The target was an AA9 family lytic polysaccharide monooxygenase from Agaricomycetes. Enzymes of this family use copper to cleave polysaccharides such as cellulose.

Target sequence: MHIKILALTTAFFAQNVYAHGYVPWLRIDGIKVVPGWNVPTDPYTNPPPARVVRRTPNDSGFVSNPASGDITCSIGNYLPSSAITVSVPAGGKVEFLWNSWPLGHYGPVINYMAKCPGSCSTWKGDTGKPWFKISQETYANGQWAADKLAKNNATWAVTIPKNLASGEYLLRHEITVTGGGSANPSGLAFPGAYSATDPGVLFNPYLGEASNAAYIAPGGPVTSV

Starting design, a 63-residue minibinder: QLEPAGNATPEEMDEAFQELKARYDELQAEHDAAGEDEREEVREKFEEVIKEAEDYDAAVDDN

Predicted structure:
Amino acid sequence: MHIKILALTTAFFAQNVYAHGYVPWLRIDGIKVVPGWNVPTDPYTNPPPARVVRRTPNDSGFVSNPASGDITCSIGNYLPSSAITVSVPAGGKVEFLWNSWPLGHYGPVINYMAKCPGSCSTWKGDTGKPWFKISQETYANGQWAADKLAKNNATWAVTIPKNLASGEYLLRHEITVTGGGSANPSGLAFPGAYSATDPGVLFNPYLGEASNAAYIAPGGPVTSV
Amino acid sequence: QLEPAGNATPEEMDEAFQELKARYDELQAEHDAAGEDEREEVREKFEEVIKEAEDYDAAVDDN
Repeated sequence: MHIKILALTTAFFAQNVYAHGYVPWLRIDGIKVVPGWNVPTDPYTNPPPARVVRRTPNDSGFVSNPASGDITCSIGNYLPSSAITVSVPAGGKVEFLWNSWPLGHYGPVINYMAKCPGSCSTWKGDTGKPWFKISQETYANGQWAADKLAKNNATWAVTIPKNLASGEYLLRHEITVTGGGSANPSGLAFPGAYSATDPGVLFNPYLGEASNAAYIAPGGPVTSV
Repeated sequence: QLEPAGNATPEEMDEAFQELKARYDELQAEHDAAGEDEREEVREKFEEVIKEAEDYDAAVDDN
């Protein structure tokens, strides 16, 4: 069985961090490579090009206000009319090929899906409670997931659950940067499960191995599908 | 320059993409170093690389 996905990328930063990235490529089942959102070109193309990754900010910025609609799909939460889906087999692999990601931006990598009510081209994913977590990595073997991503040529693989109903799905790929600096005190909006006081959001990654090993990511446990 | 993906093995397809990605990465560095007015010319080069990727992916789907 194949499903259709429209990918969303979000870099959520709890602190003032100058790290920026975007996802110019997806790779499907280790073979098929399709263009994602290409920040250097796509914002300057009229009409916007047909892409399988939703638009992210022109300066590769990050979401700092989790109470805003931006938390759903990066700053601006854009759904250009040209957004399209790509076919992926159930149980298949989707790799997010970021242009870059800086080392030392510690935090989990968390992936969600939401079934679109109809076509994903007409729905931002910011209504109801449609989101379910399909995977996460946090801190393991002395390494944060975000650093693991950065060291793996800025690449992260997500396996699509095998037991999905037919249809179109949003696939939300989130890099959550935890840690210090002047905190933005705004509340956490996506998927409504994040709060500013959530220990997975307001977390100090510099207190050592034992503290990091005890980290619990926001958004509850991975959903059985 | 990418070859058509016709009878390519998975290894040949990965090699073709790595060459394309290397060209993309060089353009990214040029773009980051350029001022805003100069970036328009670099964008045209990006569009060529992305077009090659789209054409390559279309050929892969046919096989």

The site on the target combined a largely hydrophobic strand surface (W25, I31, V33, P35, L97, with charged R27 and K32 alongside) and loops bearing Y22, P24, N38, P40, T41, Y44, T45 and R51. The binder laid two helices across both parts. All structures and outcomes here were computed rather than measured, and real binding may differ. Each mutant was built on and compared with the best design so far, called the working design.

## Mutant 1: F46M

Binder F46, in helix 2, rested against target P40 and T41. The prediction was that F46M may make the binder more potent than the start, and this mutant became the working design.

Methionine kept both contacts, and its flexible chain perhaps fitted the loop more easily than a rigid ring. Elsewhere, binder E47 gained a hydrogen bond to target T45, while binder D14 lost its salt bridge with target R27.

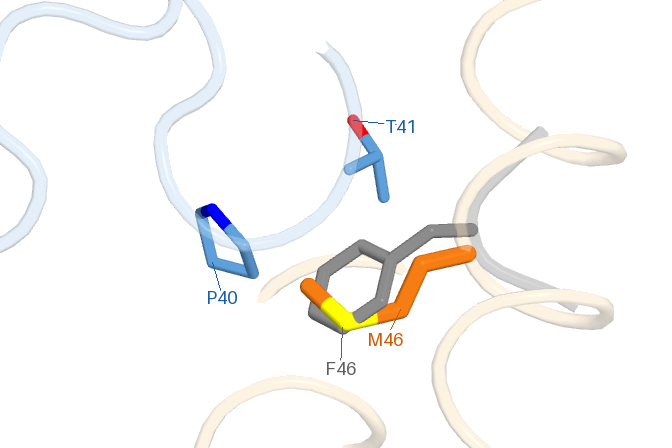
F46M beside target P40 and T41, with the old side chain gray, the new one orange and target residues blue. In every panel, a dashed line is a polar contact in that particular model; the text follows the consensus of the predictions, so the two can differ.

## Mutant 2: E47R

The neighbouring binder residue, E47, touched target T41 and hydrogen-bonded to T45. With E47R, predicted binding improved over the working design, and the substitution was carried forward.

Arginine preserved both interactions and added a hydrogen bond to the backbone of target Y44, although binder I50 lost contact with target T41. Arginine can donate a hydrogen bond to a backbone carbonyl, as glutamate cannot, which probably explains the gain.

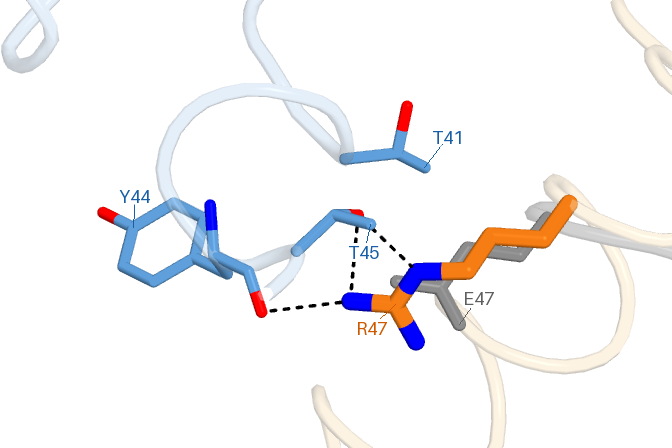
E47R with target T41, Y44 and T45.

## Mutant 3: E54K

Binder E54, in helix 2, lay against target P35 and formed a salt bridge with target R51. Swapping in E54K left the binder predicted to bind much like the working design, and it was not kept.

Lysine still touched P35 but placed a positive charge near R51. The expected electrostatic penalty did not appear, suggesting that the salt bridge contributed little.

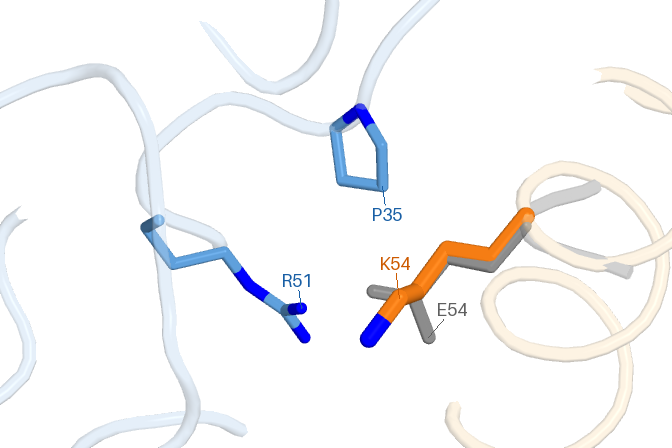
E54K with target P35 and R51.

## Mutant 4: R43V

Binder R43, in helix 2, hydrogen-bonded to the backbone of target P40 and lay along P40, T41 and Y44. In the R43V mutant, the modelled association was far weaker than in the working design, so arginine stayed.

Valine reached only target T41. It was probably too short to span the loop, and its side chain cannot form hydrogen bonds. Restored contacts from binder D14 to target R27 and from binder I50 to target T41 did not compensate.

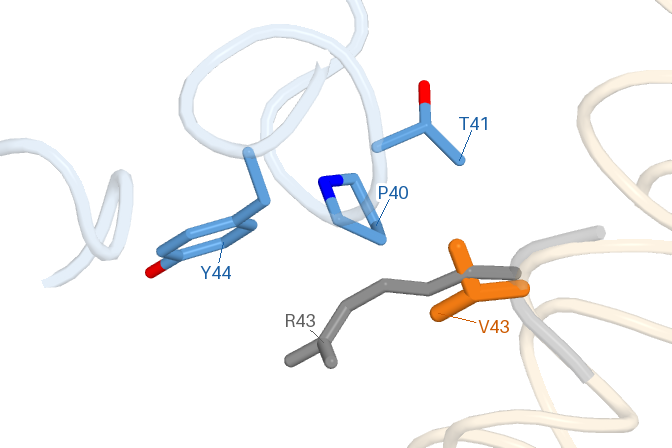
R43V with target P40, T41 and Y44.

## Mutant 5: M13L+D57F

Binder M13, in helix 1, touched target I31, while binder D57, in helix 2, sat against target K32 and formed a salt bridge with it. With M13L+D57F, computed binding went up, and both substitutions entered the working design.

L13 only grazed target I31. F57 gave up the salt bridge but covered target K32 and V33, and binder V60 also came to rest on K32. Burying valine and the hydrocarbon stem of lysine under a ring is a plausible benefit, but neither substitution was tried alone, so the credit cannot be divided.

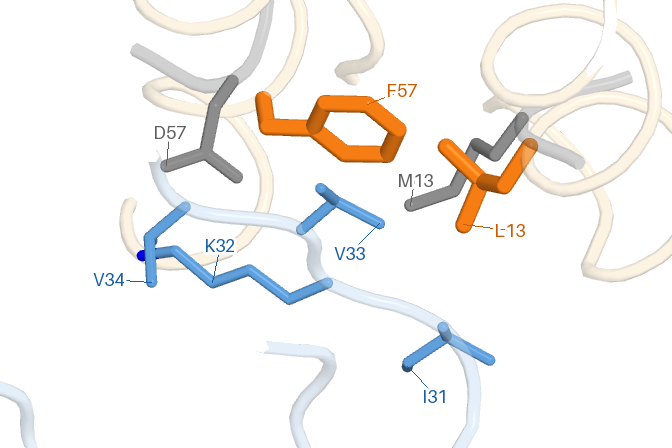
M13L+D57F with target I31, K32, V33 and V34.

## Mutant 6: L13A

Binder L13 made only marginal contact with target I31. Once L13A was in the sequence, predicted affinity was essentially unchanged, and leucine was retained.

Alanine likewise just brushed I31, which binder P10 now touched. A large side chain appeared unnecessary at position 13.

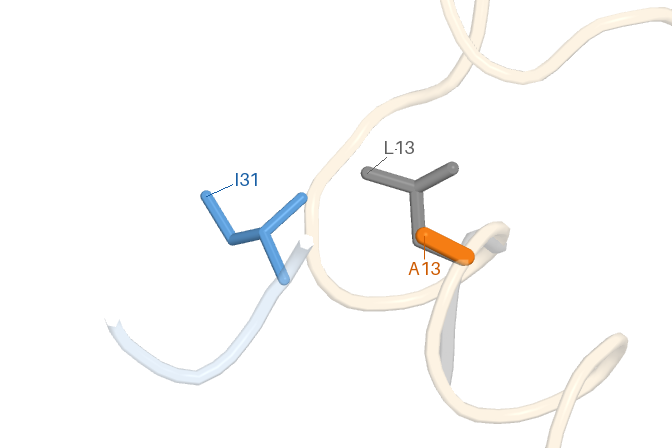
L13A with target I31.

## Mutant 7: E15A+A59G

Neither binder E15, in helix 1, nor A59, in helix 2, touched the target consistently. E15A+A59G was predicted to leave the binder about as potent as the working design, and the pair was not adopted.

The new residues also made no lasting contact. Glycine tends to destabilize helices, but no net cost showed in this combination.

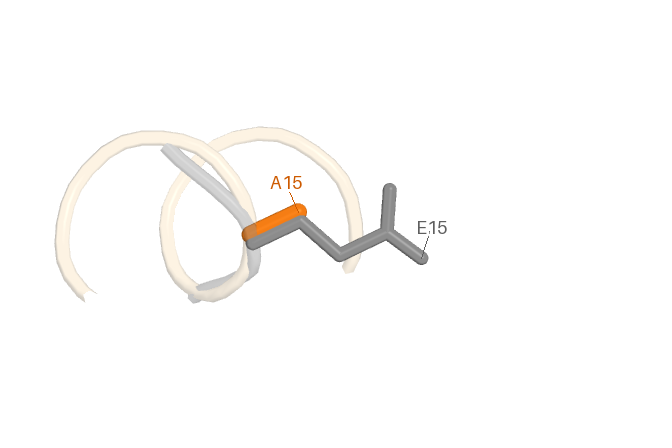
E15A, with no target residue near enough to draw.

## Mutant 8: L13K

L13K put a positive charge where binder leucine had skimmed target I31. Modelled binding held steady against the working design, which kept L13.

Lysine made fuller contact with I31, presumably through its hydrocarbon stem. With leucine, alanine and lysine faring alike, this contact seemed to matter little.

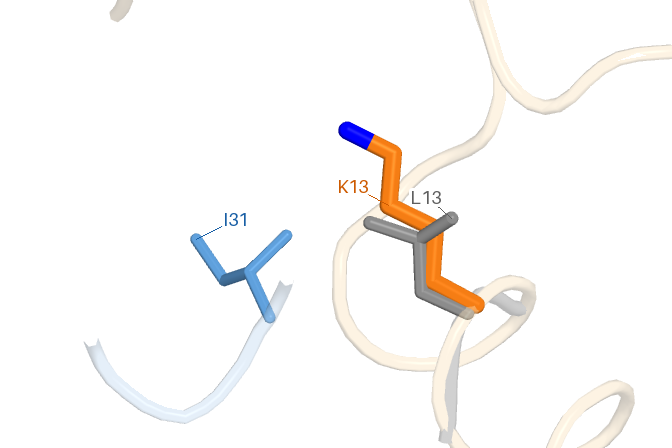
L13K with target I31.

## Mutant 9: F57Y

Binder F57 covered target K32 and V33. With F57Y swapped in, the binder was expected to bind about as well as the working design, so phenylalanine remained.

Tyrosine met the same residues, and a backbone hydrogen bond appeared between binder D62 and target H2 without evident benefit. The shared ring probably did the work, with the hydroxyl simply tolerated.

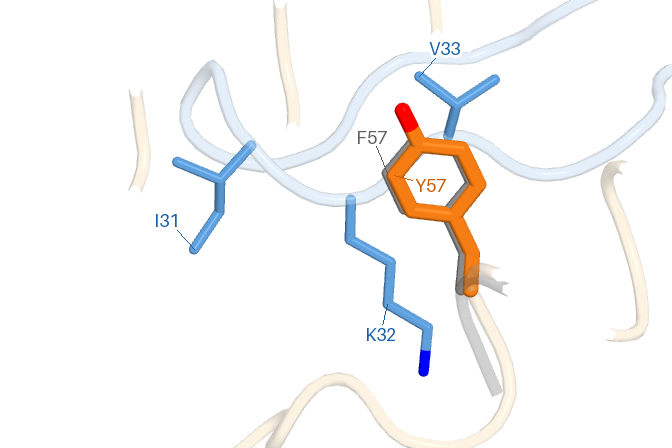
F57Y with target I31, K32 and V33.

## Mutant 10: E54D

At this stage binder E54 touched target P35 but no longer bridged to R51. In the E54D mutant, the predicted association was about as strong as in the working design, and glutamate stayed.

The shorter aspartate still reached P35. Together with the lysine result, this suggested that neither length nor charge was critical here.

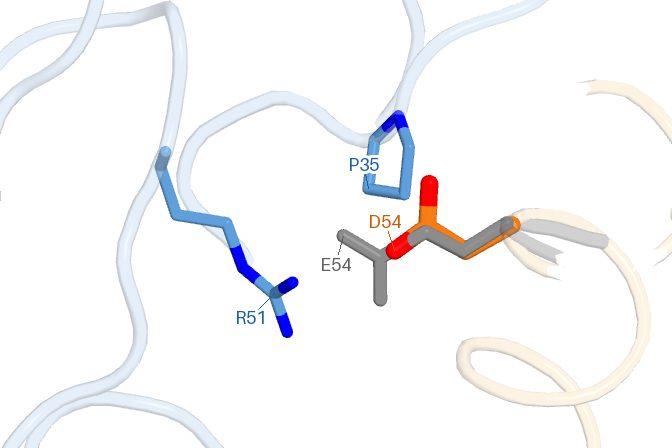
E54D with target P35 and R51.

## Mutant 11: Y24V+F57I

Binder Y24, in helix 1, hydrogen-bonded to target Y22 and N38 and nestled against P24, W25 and N38, while binder F57 lay on target K32 and V33. With Y24V+F57I, computed binding went down sharply, and the pair was dropped.

V24 lost the hydrogen bonds and scarcely reached target W25, whereas I57 kept its predecessor's contacts and added target V34. Binder Q28, H31 and V60 also lost their packing against target Y22, P40 and K32, respectively. Removing the tyrosine was the likelier cause, though neither substitution was isolated.

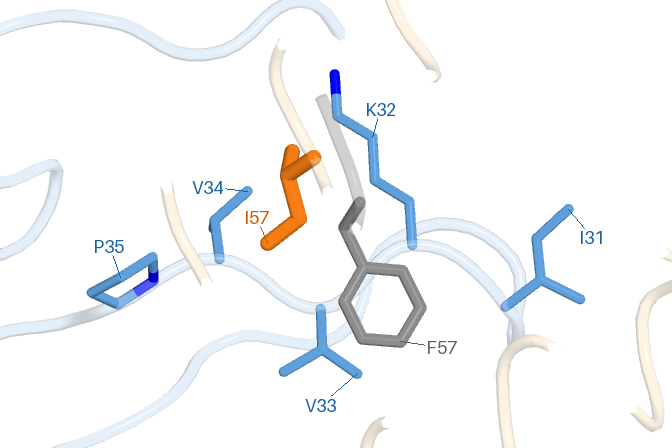
F57I with target I31, K32, V33, V34 and P35.

## Mutant 12: V60I

Binder V60, near the end of helix 2, leaned on target K32. With V60I in the sequence, expected affinity was about the same, and valine was kept.

Isoleucine touched only K32 as well, so its extra carbon apparently found little more to bury.

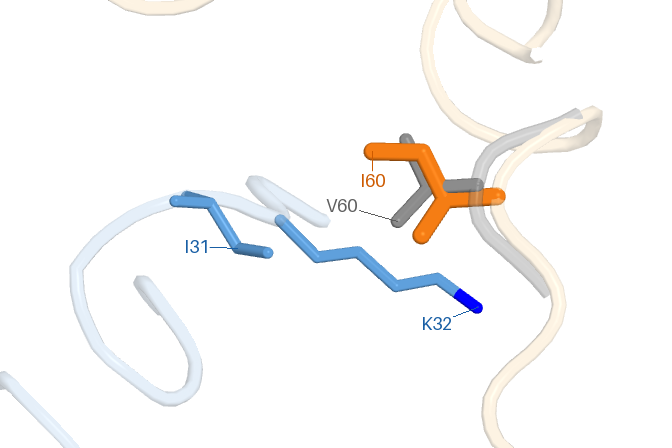
V60I with target I31 and K32.

## Mutant 13: R43F

R43F placed an aromatic ring where binder arginine contacted target P40, T41 and Y44 and bonded to the P40 backbone. The prediction was that it may render the binder far less potent than the working design, and it was rejected.

Like valine, phenylalanine touched only target T41, and binder H31 also lost contact with target P40. Bulk alone therefore seemed insufficient: the loop probably called for arginine's reach and hydrogen-bond donors.

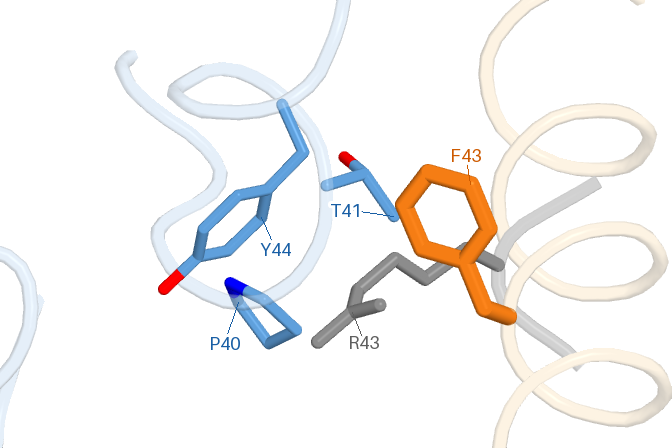
R43F with target P40, T41 and Y44.

## Mutant 14: Q28V+E54Y

Binder Q28, in helix 1, touched and hydrogen-bonded to target Y22, and binder E54 touched target P35. With Q28V+E54Y, predicted binding held level with the working design, and neither was carried forward.

V28 only grazed target Y22 and P40, while Y54 stayed on target P35. Binder Y24 lost its hydrogen bond to target Y22 and its contact with P24. The bonds to Y22 may thus have been dispensable, unless the new tyrosine offset their loss.

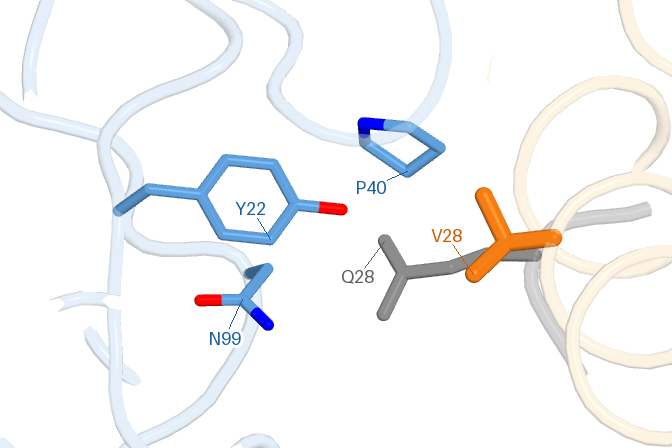
Q28V with target Y22, P40 and N99.

## Mutant 15: D37E

Binder D37, early in helix 2, had no persistent contact with the target. Swapping in D37E gave modelled binding much like that of the working design, which stood unchanged.

Glutamate kept the charge and made no steady contact either, which probably explains the result.

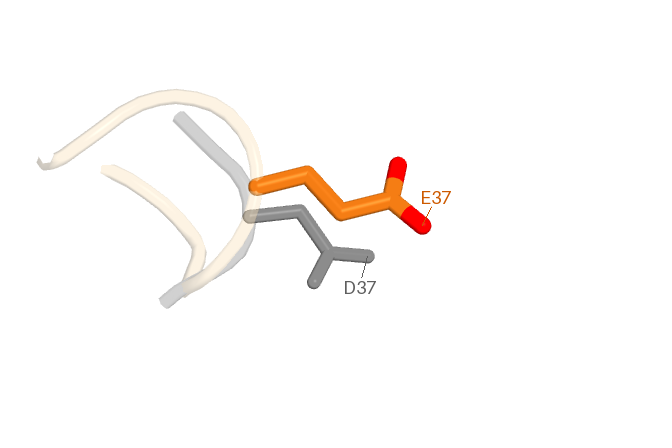
D37E, with no target residue close enough to show.

## The best design and what the predictions favored

The best design was mutant 5, carrying M13L+F46M+E47R+D57F relative to the start. It was predicted to bind far better than the starting design, and its interface was modelled with confidence.

Final sequence: QLEPAGNATPEELDEAFQELKARYDELQAEHDAAGEDEREEVREKMREVIKEAEDYFAAVDDN

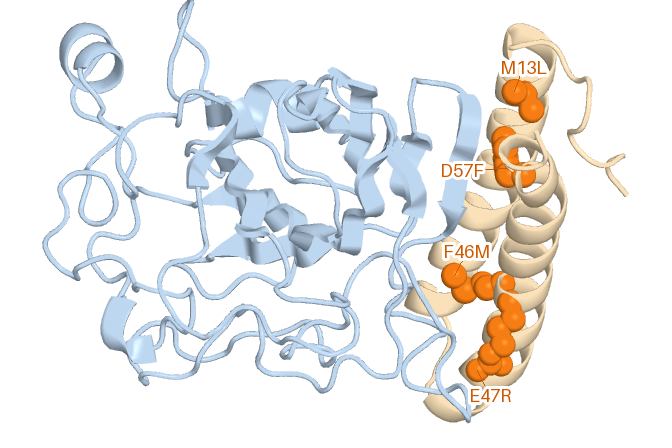
The final complex, with the target pale blue, the binder pale orange and side chains that differ from the start as orange spheres.

Against the target loop from P40 to T45, the predictions favored long, flexible binder side chains: arginines at 43 and 47 to hydrogen-bond with the backbone, and methionine over phenylalanine at 46. Over target K32 and V33, they favored designs with an aromatic residue at binder 57, either phenylalanine or tyrosine, although the gain there came together with M13L.

They also favored keeping binder Y24, whose ring and hydroxyl suited the mixed surface around target W25 and N38. Binder F17, on target W25, V33 and L97, was never varied, nor were the binder's other contacts H31, I50, A53 and D61, so their importance remained untested.

Binder positions 13, 37, 54 and 60 tolerated the later substitutions without gain, as did 15, 28 and 59 within pairs. The changes to avoid, on these predictions, were hydrophobic replacements for binder R43, whether small or aromatic, and probably a short side chain in place of Y24.